# Mutational steps on a minibinder for a Campylobacter LPD7 domain

The target is an LPD7 domain-containing protein from Campylobacter jejuni, possibly a single domain of it. All structures and binding outcomes here are computed predictions rather than measurements.

Target sequence: MYQNIKHDFSNYYFDKEKKEFFNRKLDFKVQDNGDSIALNSKNSQNMSEKVSLMLKMAMAKGWDLDNLNIKGSDKFKAEYYKQIAEIQKNKIKELENDLKAKEQKNNE

Starting design: MDEEDIEEEREILDEMDAKLEEGFAILRNGGNLPPRLMMALAKQMGYTMKNLRLLRMRLKRAEEGKEIEEEEDTAEPEPENQ

In silico complex, binder last:
């Protein structure tokens, strides 16, 4: 389930029994509880890295990112919505490129 | 955060709010946009609005000197609407 994440993240250990990533350098953990993904950290620093990992885990679980219930600090929720909006921005670029290709075809 | 910092943050939030209103005007006047492009634009704008609301709440708490409520940071699938 998480093999691609393991290859992309060299500073992480993954505990298969707990289904938990541990970042030794930044000292935080993210655990897959089955029906939830939980961040365990003593501070709010490196929130971009933390949310990036959690979103990759949600995608690996097949969850719909548009239908997630996000709880926690305002900083955590704000970063989450920022990264989801960035995903939509990239999708908009792809759809705009598709539209430009159709316009070129129509002008032929 | 002092009063000048709070004022600057408020001005930034107001500018972002105005840009969102411009985006909504484009959607209302967009006419024949493909449905997938309309959906992606609406989602991006919706998530940006949620982000701005959270930042405004953070700023308001800082202005009032209130502590931020701490909850465990989690993500879970939203239950179906029924």
């Amino acid at each position: 389930m998480y093999q691609n994440i393991k290859h992309d993240f060299s500073n992480y250990y993954f505990d298969k029994e707990k289904k938990e990533f541990f970042n030794r350098k930044l000292d935080f953990k993210v655990q897959d509880n089955g029906d939830s993904i939980a961040l365990n950290s003593k501070n709010s620093q490196n929130m971009s890295e933390k949310v990036s990992l959690m979103l990759k885990m949600a995608m690996a679980k097949g969850w719909d990112l548009d239908n997630l219930n996000i709880k926690g600090s305002d900083k955590f929720k704000a970063e989450y919505y920022k990264q989801i909006a960035e995903i939509q921005k990239n999708k908009i670029k792809e759809l705009e490129n598709d539209l430009k290709a159709k316009e070129q075809k129509n002008n032929e | 955060m002092d009063e000048e910092d709070i004022e600057e943050e408020r001005e930034i939030l107001d500018e972002m709010d105005a840009k969102l209103e411009e985006g909504f005007a484009i959607l209302r006047n967009g006419g024949n946009l493909p449905p997938r492009l309309m959906m992606a634009l609406a989602k991006q704008m919706g998530y940006t609005m949620k982000n701005l609301r959270l930042l405004r709440m953070r700023l308001k708490r800082a202005e009032e000197g209130k502590e931020i409520e701490e909850e465990e940071d989690t993500a879970e699938p939203e239950p179906e609407n029924q």

Target residues are always labelled as such; all others belong to the 82-residue binder. Its second helix lies along the target's helical surface, with Q44, Y47, K50, N51 and L54 covering a patch between target K77 and I92. Its tail, from D73 to E78, makes backbone hydrogen bonds with the target segments around I37 and N69. This design is the first lead.

## 1. K50I

K50I, in helix 2, lowers computed binding. The lysine rests against target Y81, whereas the variant has no reliable placement. A short, branched side chain may be a poor substitute for lysine's flexible reach.

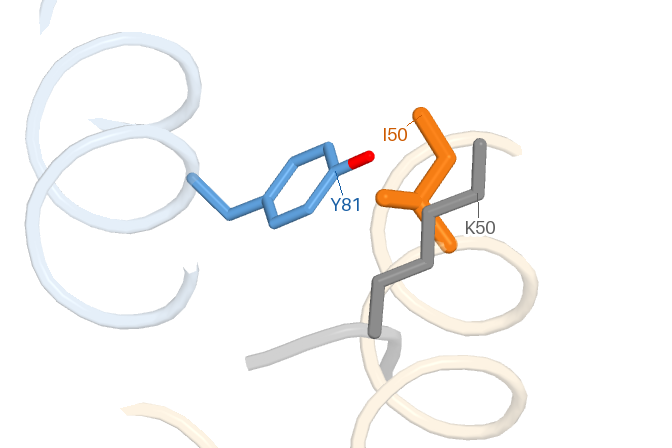
K50I beside target Y81, with the old side chain gray, the new one orange and target residues blue. Here and below, any dashes link polar atoms that lie close in one sampled model; the text goes by what most predictions agree on, which may be fewer bonds.

## 2. N51V

Computed binding also goes down with N51V. The helix 2 asparagine touches target A78, and with valine the binder cannot be placed with confidence. Lost polarity or valine's weak helix preference could be responsible. The starting design remains the lead.

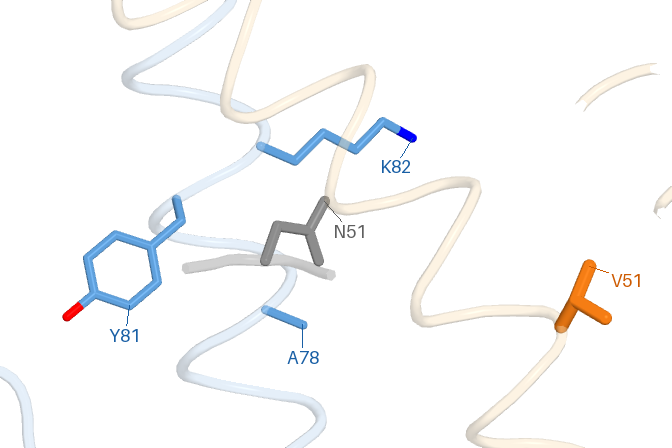
N51V laid onto the earlier pose, with target A78, Y81 and K82.

## 3. L41V/E78A

L41V/E78A raises computed binding sharply and becomes the current lead. Position 41 in helix 2 moves from target I92 to L95. In the tail, A78 keeps the contacts with target N67 and L68 and adds backbone hydrogen bonding to that asparagine.

The pose shifts: R36 and L37 let go, while helix 1 brings I12 against target K82 and E15 into a salt bridge with target K89. Recruiting this helix may explain the gain, though neither mutation is tested alone.

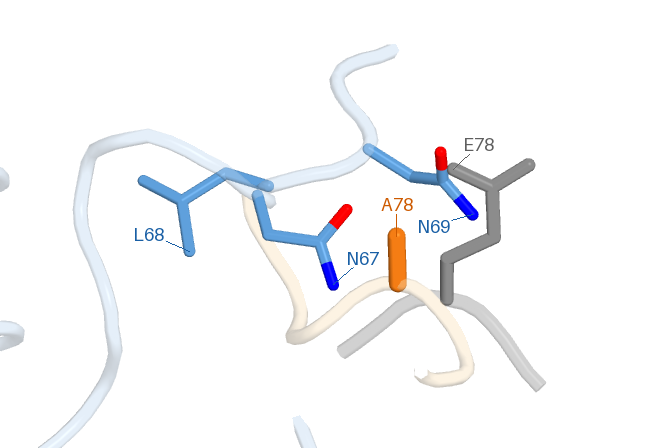
E78A with target N67, L68 and N69.

## 4. E22R/Q44E

With E22R/Q44E, computed binding falls. R22 removes a like-charge pairing between helix 1 and target E96 but finds no lasting partner. Q44 hydrogen-bonds to target D66 in the lead; E44 instead lies against target A85, K89 and I92. The binder shifts, losing the I12 and E15 contacts. Repulsion between E44 and target D66 is one plausible cause.

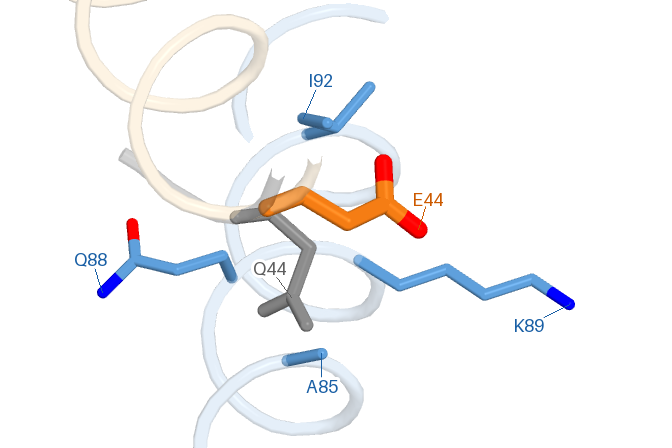
Q44E with target A85, Q88, K89 and I92, the old binder laid onto the new pose.

## 5. K19E/D73E

K19E/D73E takes computed binding down. In helix 1, K19 lies against target K89 and I92 and pairs with target E96; E19 pairs with target K89 instead. In the tail, E73 keeps most of the aspartate's contacts but loses its bond to the backbone of target S73. The pose moves and I12 and E15 disengage, perhaps because the reversed charge pulls helix 1 out of position.

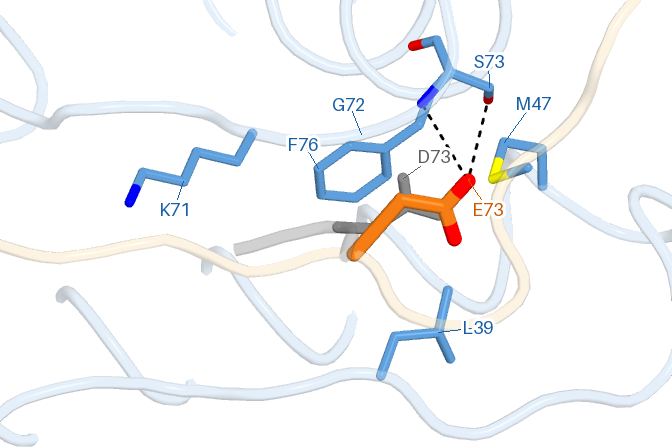
D73E among target L39, M47, K71, G72, S73 and F76.

## 6. E15Y/P79T

Computed binding drops steeply with E15Y/P79T, and no dependable pose emerges. Tyrosine cannot reproduce the E15 salt bridge to target K89. P79 only grazes target N67 and N69, but its ring may stiffen the tail. Either change could contribute.

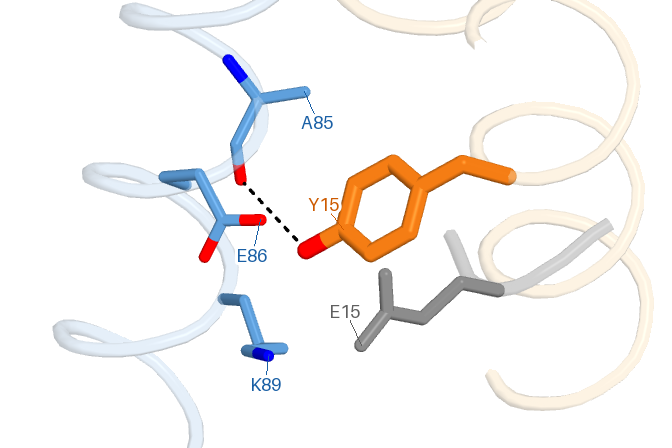
E15Y near target A85, E86 and K89.

## 7. D5L

D5L sends computed binding up strongly and is carried into the current lead. Near the start of helix 1, a salt bridge to target K75 gives way to leucine packing against target D74. Elsewhere, E67 and E70 gain salt bridges to target K77, although T48 and E15 lose some packing. Leucine may fit better because it offers surface contact without putting negative charge near target D74.

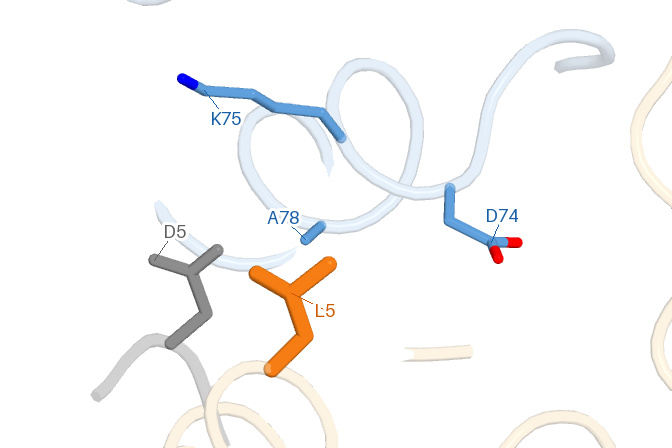
D5L with target D74, K75 and A78.

## 8. L55V

L55V brings a large fall in computed binding. Leucine in helix 2 reaches target Y81, while the shorter valine holds no stable contact. The binder repositions, and L5, E9 and I12 lose their packing. This suggests that leucine's reach helps seat both helices.

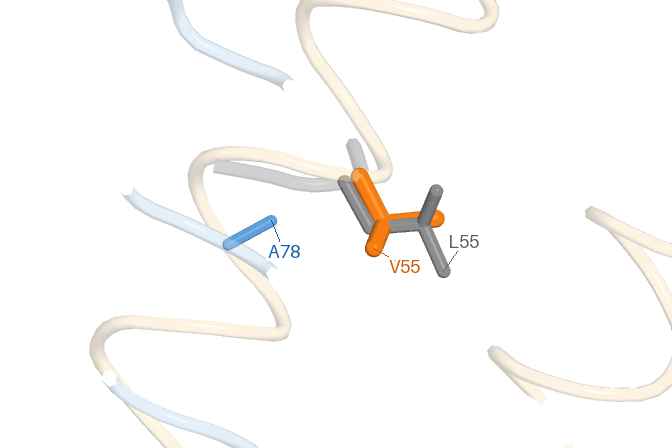
L55V with target A78, the old binder laid onto the new pose.

## 9. E69K/E70W

For E69K/E70W, computed binding is far lower. In the lead's loop, E69 sits against target S73 and D74, and E70 bonds to the backbone of target G72 and pairs with target K77. The variant has no trustworthy pose. Lysine might seem suited to target D74, but any benefit may be outweighed by tryptophan's bulk and lack of charge.

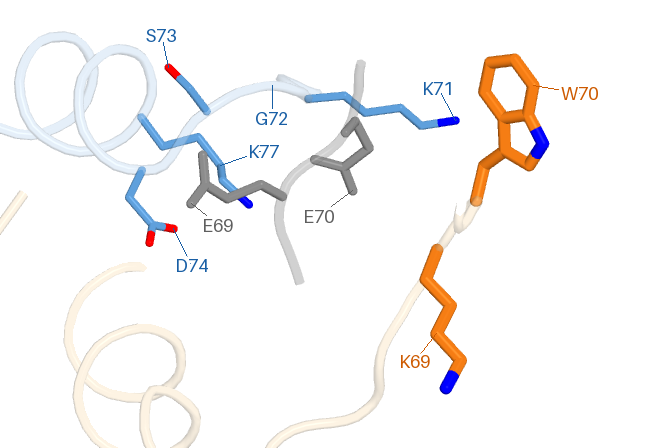
E69K/E70W laid onto the earlier pose, with target K71, G72, S73, D74 and K77.

## 10. T74E

Computed binding goes down heavily with T74E. This strand threonine touches target A38 and pairs backbone to backbone with target K71. Glutamate leaves the placement uncertain despite that nearby lysine. Threonine's compact, branched shape, which favors strands, probably matters more than a possible charge pair.

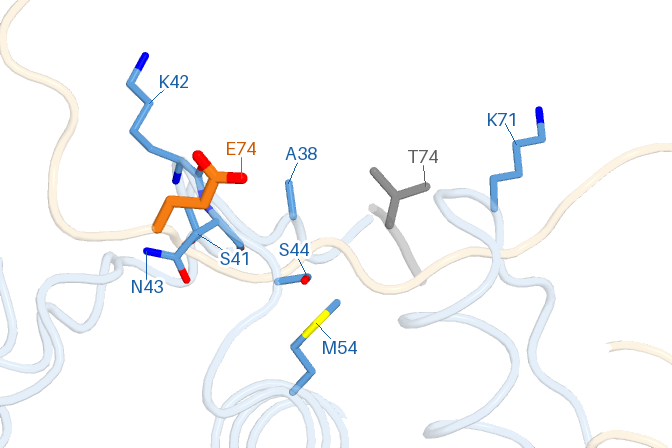
T74E laid onto the earlier pose, with target residues including A38, M54 and K71.

## 11. K19D/R58S

K19D/R58S cuts computed binding severely. Like E19 earlier, D19 switches its salt bridge from target E96 to K89. In helix 2, R58 bonds to target D74 and lies along target K77 and Y81; serine keeps none of this. The pose shifts and L5, E9 and I12 lose contacts, but the two mutations' effects cannot be separated.

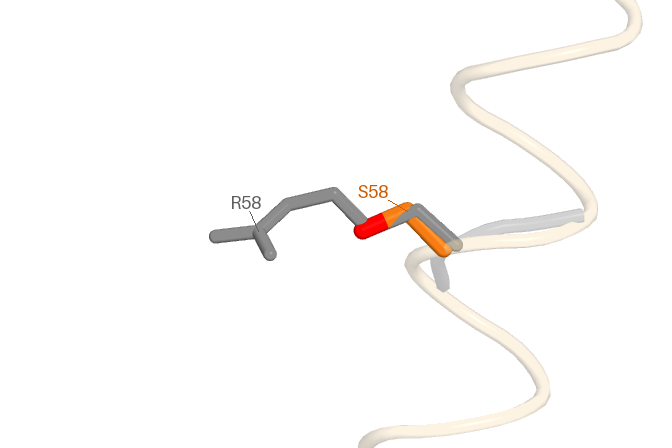
R58S, with the old binder laid onto the new pose and no target residue close enough to draw.

## 12. M1N/K19L

Computed binding is again much lower with M1N/K19L. The terminal methionine touches target D74, which asparagine fails to hold. L19 contacts target Q88 and K89 but cannot pair with target E96. The E15 salt bridge and I26 packing against target L99 also disappear, so helix 1 may be less well secured at both ends.

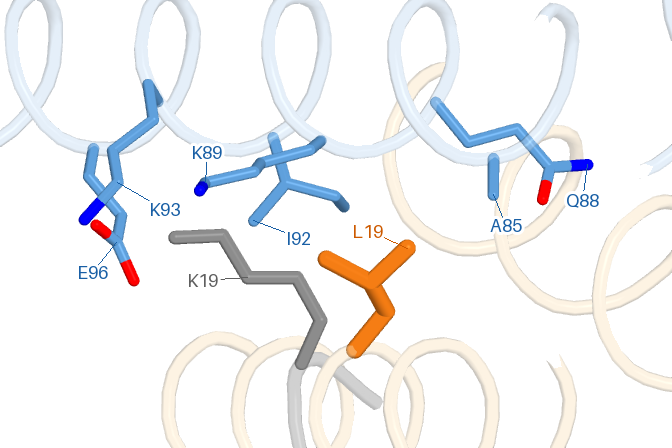
K19L with target A85, Q88, K89, I92, K93 and E96.

## 13. A75G

A75G causes a major drop in computed binding. The alanine's backbone bonds to target I37, and the glycine variant has no convincing pose. Glycine could make the same bond, so added strand flexibility or the missing methyl group is the likelier cause.

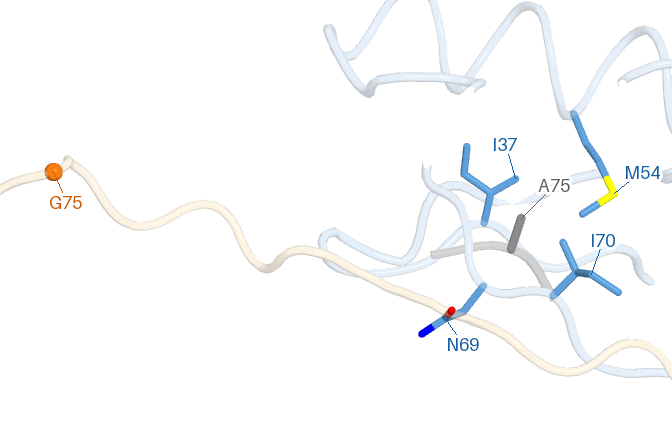
A75G laid onto the earlier pose, with target I37, M54, N69 and I70.

## 14. Y47N/P77V

With Y47N/P77V, computed binding falls a long way. Position 47 in helix 2 moves its hydrogen bond from target D64 to D66. P77 rests on target W63, whereas V77 contacts target M54 and I70 and takes over the backbone bond to target I37. The strand slips by two residues, pairing A75 with target L39, and loop contacts to target K77 are lost. Proline, which lacks a backbone NH, may prevent this slippage.

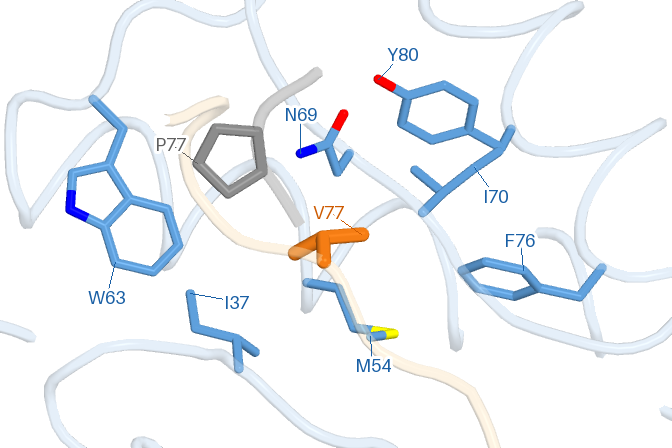
P77V with target residues including I37, M54, W63 and I70, the old binder laid onto the new pose.

## 15. A40K/A78W

Computed binding goes up with A40K/A78W, making it the current lead. In helix 2, A40 only brushes target L95, while the longer lysine packs against it. W78 gives up backbone pairing with target N67 but spreads across target N67, L68 and N69 and bonds to the backbone of target L68. A75 also gains contact with target M54. Broader packing plausibly helps, though neither mutation can be credited alone.

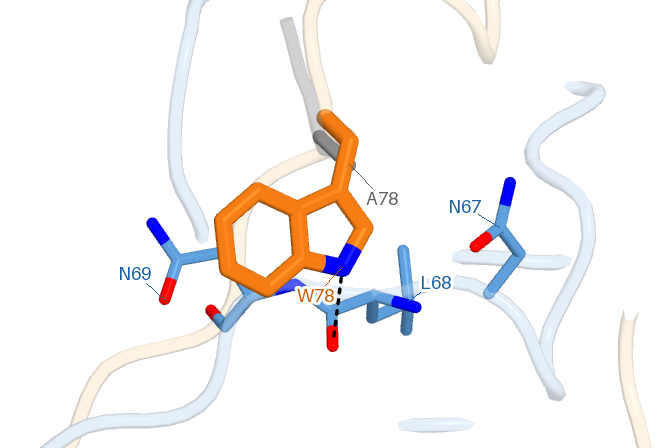
A78W against target N67, L68 and N69.

## 16. T74Q

T74Q lowers computed binding greatly, so the lead stands. Glutamine keeps threonine's contacts and adds packing on target K71, while I68 and E69 lose hydrogen bonds to target K77 and D74. The local contacts do not explain so large a fall. Together with T74E, it suggests that long side chains lacking threonine's branch suit this site poorly, whether charged or neutral.

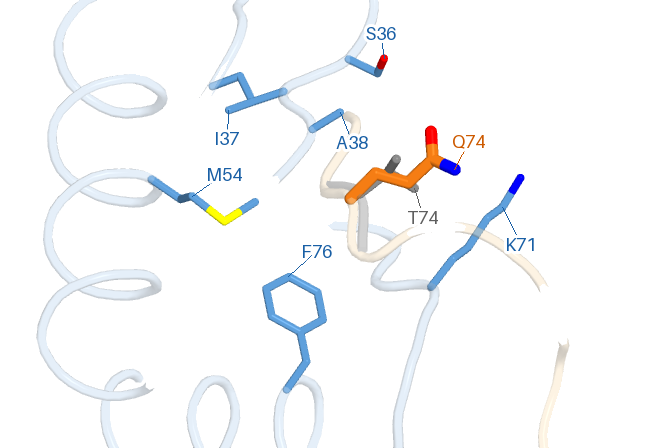
T74Q with target S36, I37, A38, M54, K71 and F76.

## The final design and what the target favors

The best design comes from step 15 and carries D5L/A40K/L41V/E78W relative to the start. Its computed binding is far higher, and its interface is predicted with confidence.

Final design: MDEELIEEEREILDEMDAKLEEGFAILRNGGNLPPRLMMKVAKQMGYTMKNLRLLRMRLKRAEEGKEIEEEEDTAEPWPENQ

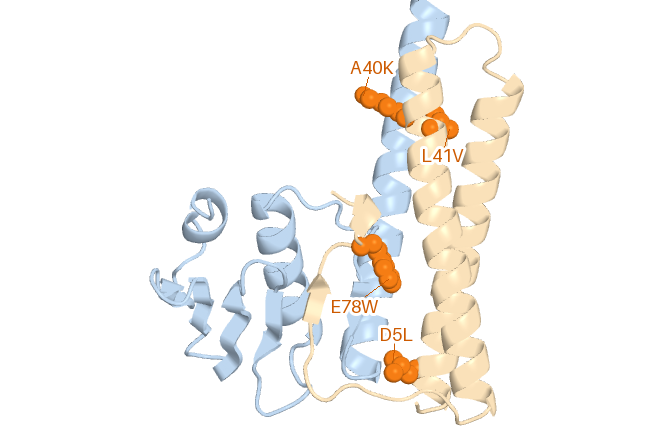
The final complex, with the target pale blue, the binder pale orange and side chains that differ from the start as orange spheres.

The predictions favor a binder that seats both helices on the target. That means leucine at 5 beside target D74, leucine at 55 reaching target Y81, and nonpolar I12 and M16 against the same target helix. Polar K50 and N51 fare better than the branched hydrophobic replacements tried. Paired mutations give less direct support to positive side chains at 19, 40 and 58, a compact V41 and a neutral Q44 near target D66.

In the tail, the predictions favor a strand held in register between the target's strands, with threonine at 74 and alanine at 75. Less directly, they support an acidic E70 facing target K77, proline at 77 on target W63, and tryptophan at 78. The changes to avoid are long polar side chains at 74, glycine at 75, shortening L55, and combinations that slide the strand or draw helix 1 away from the target.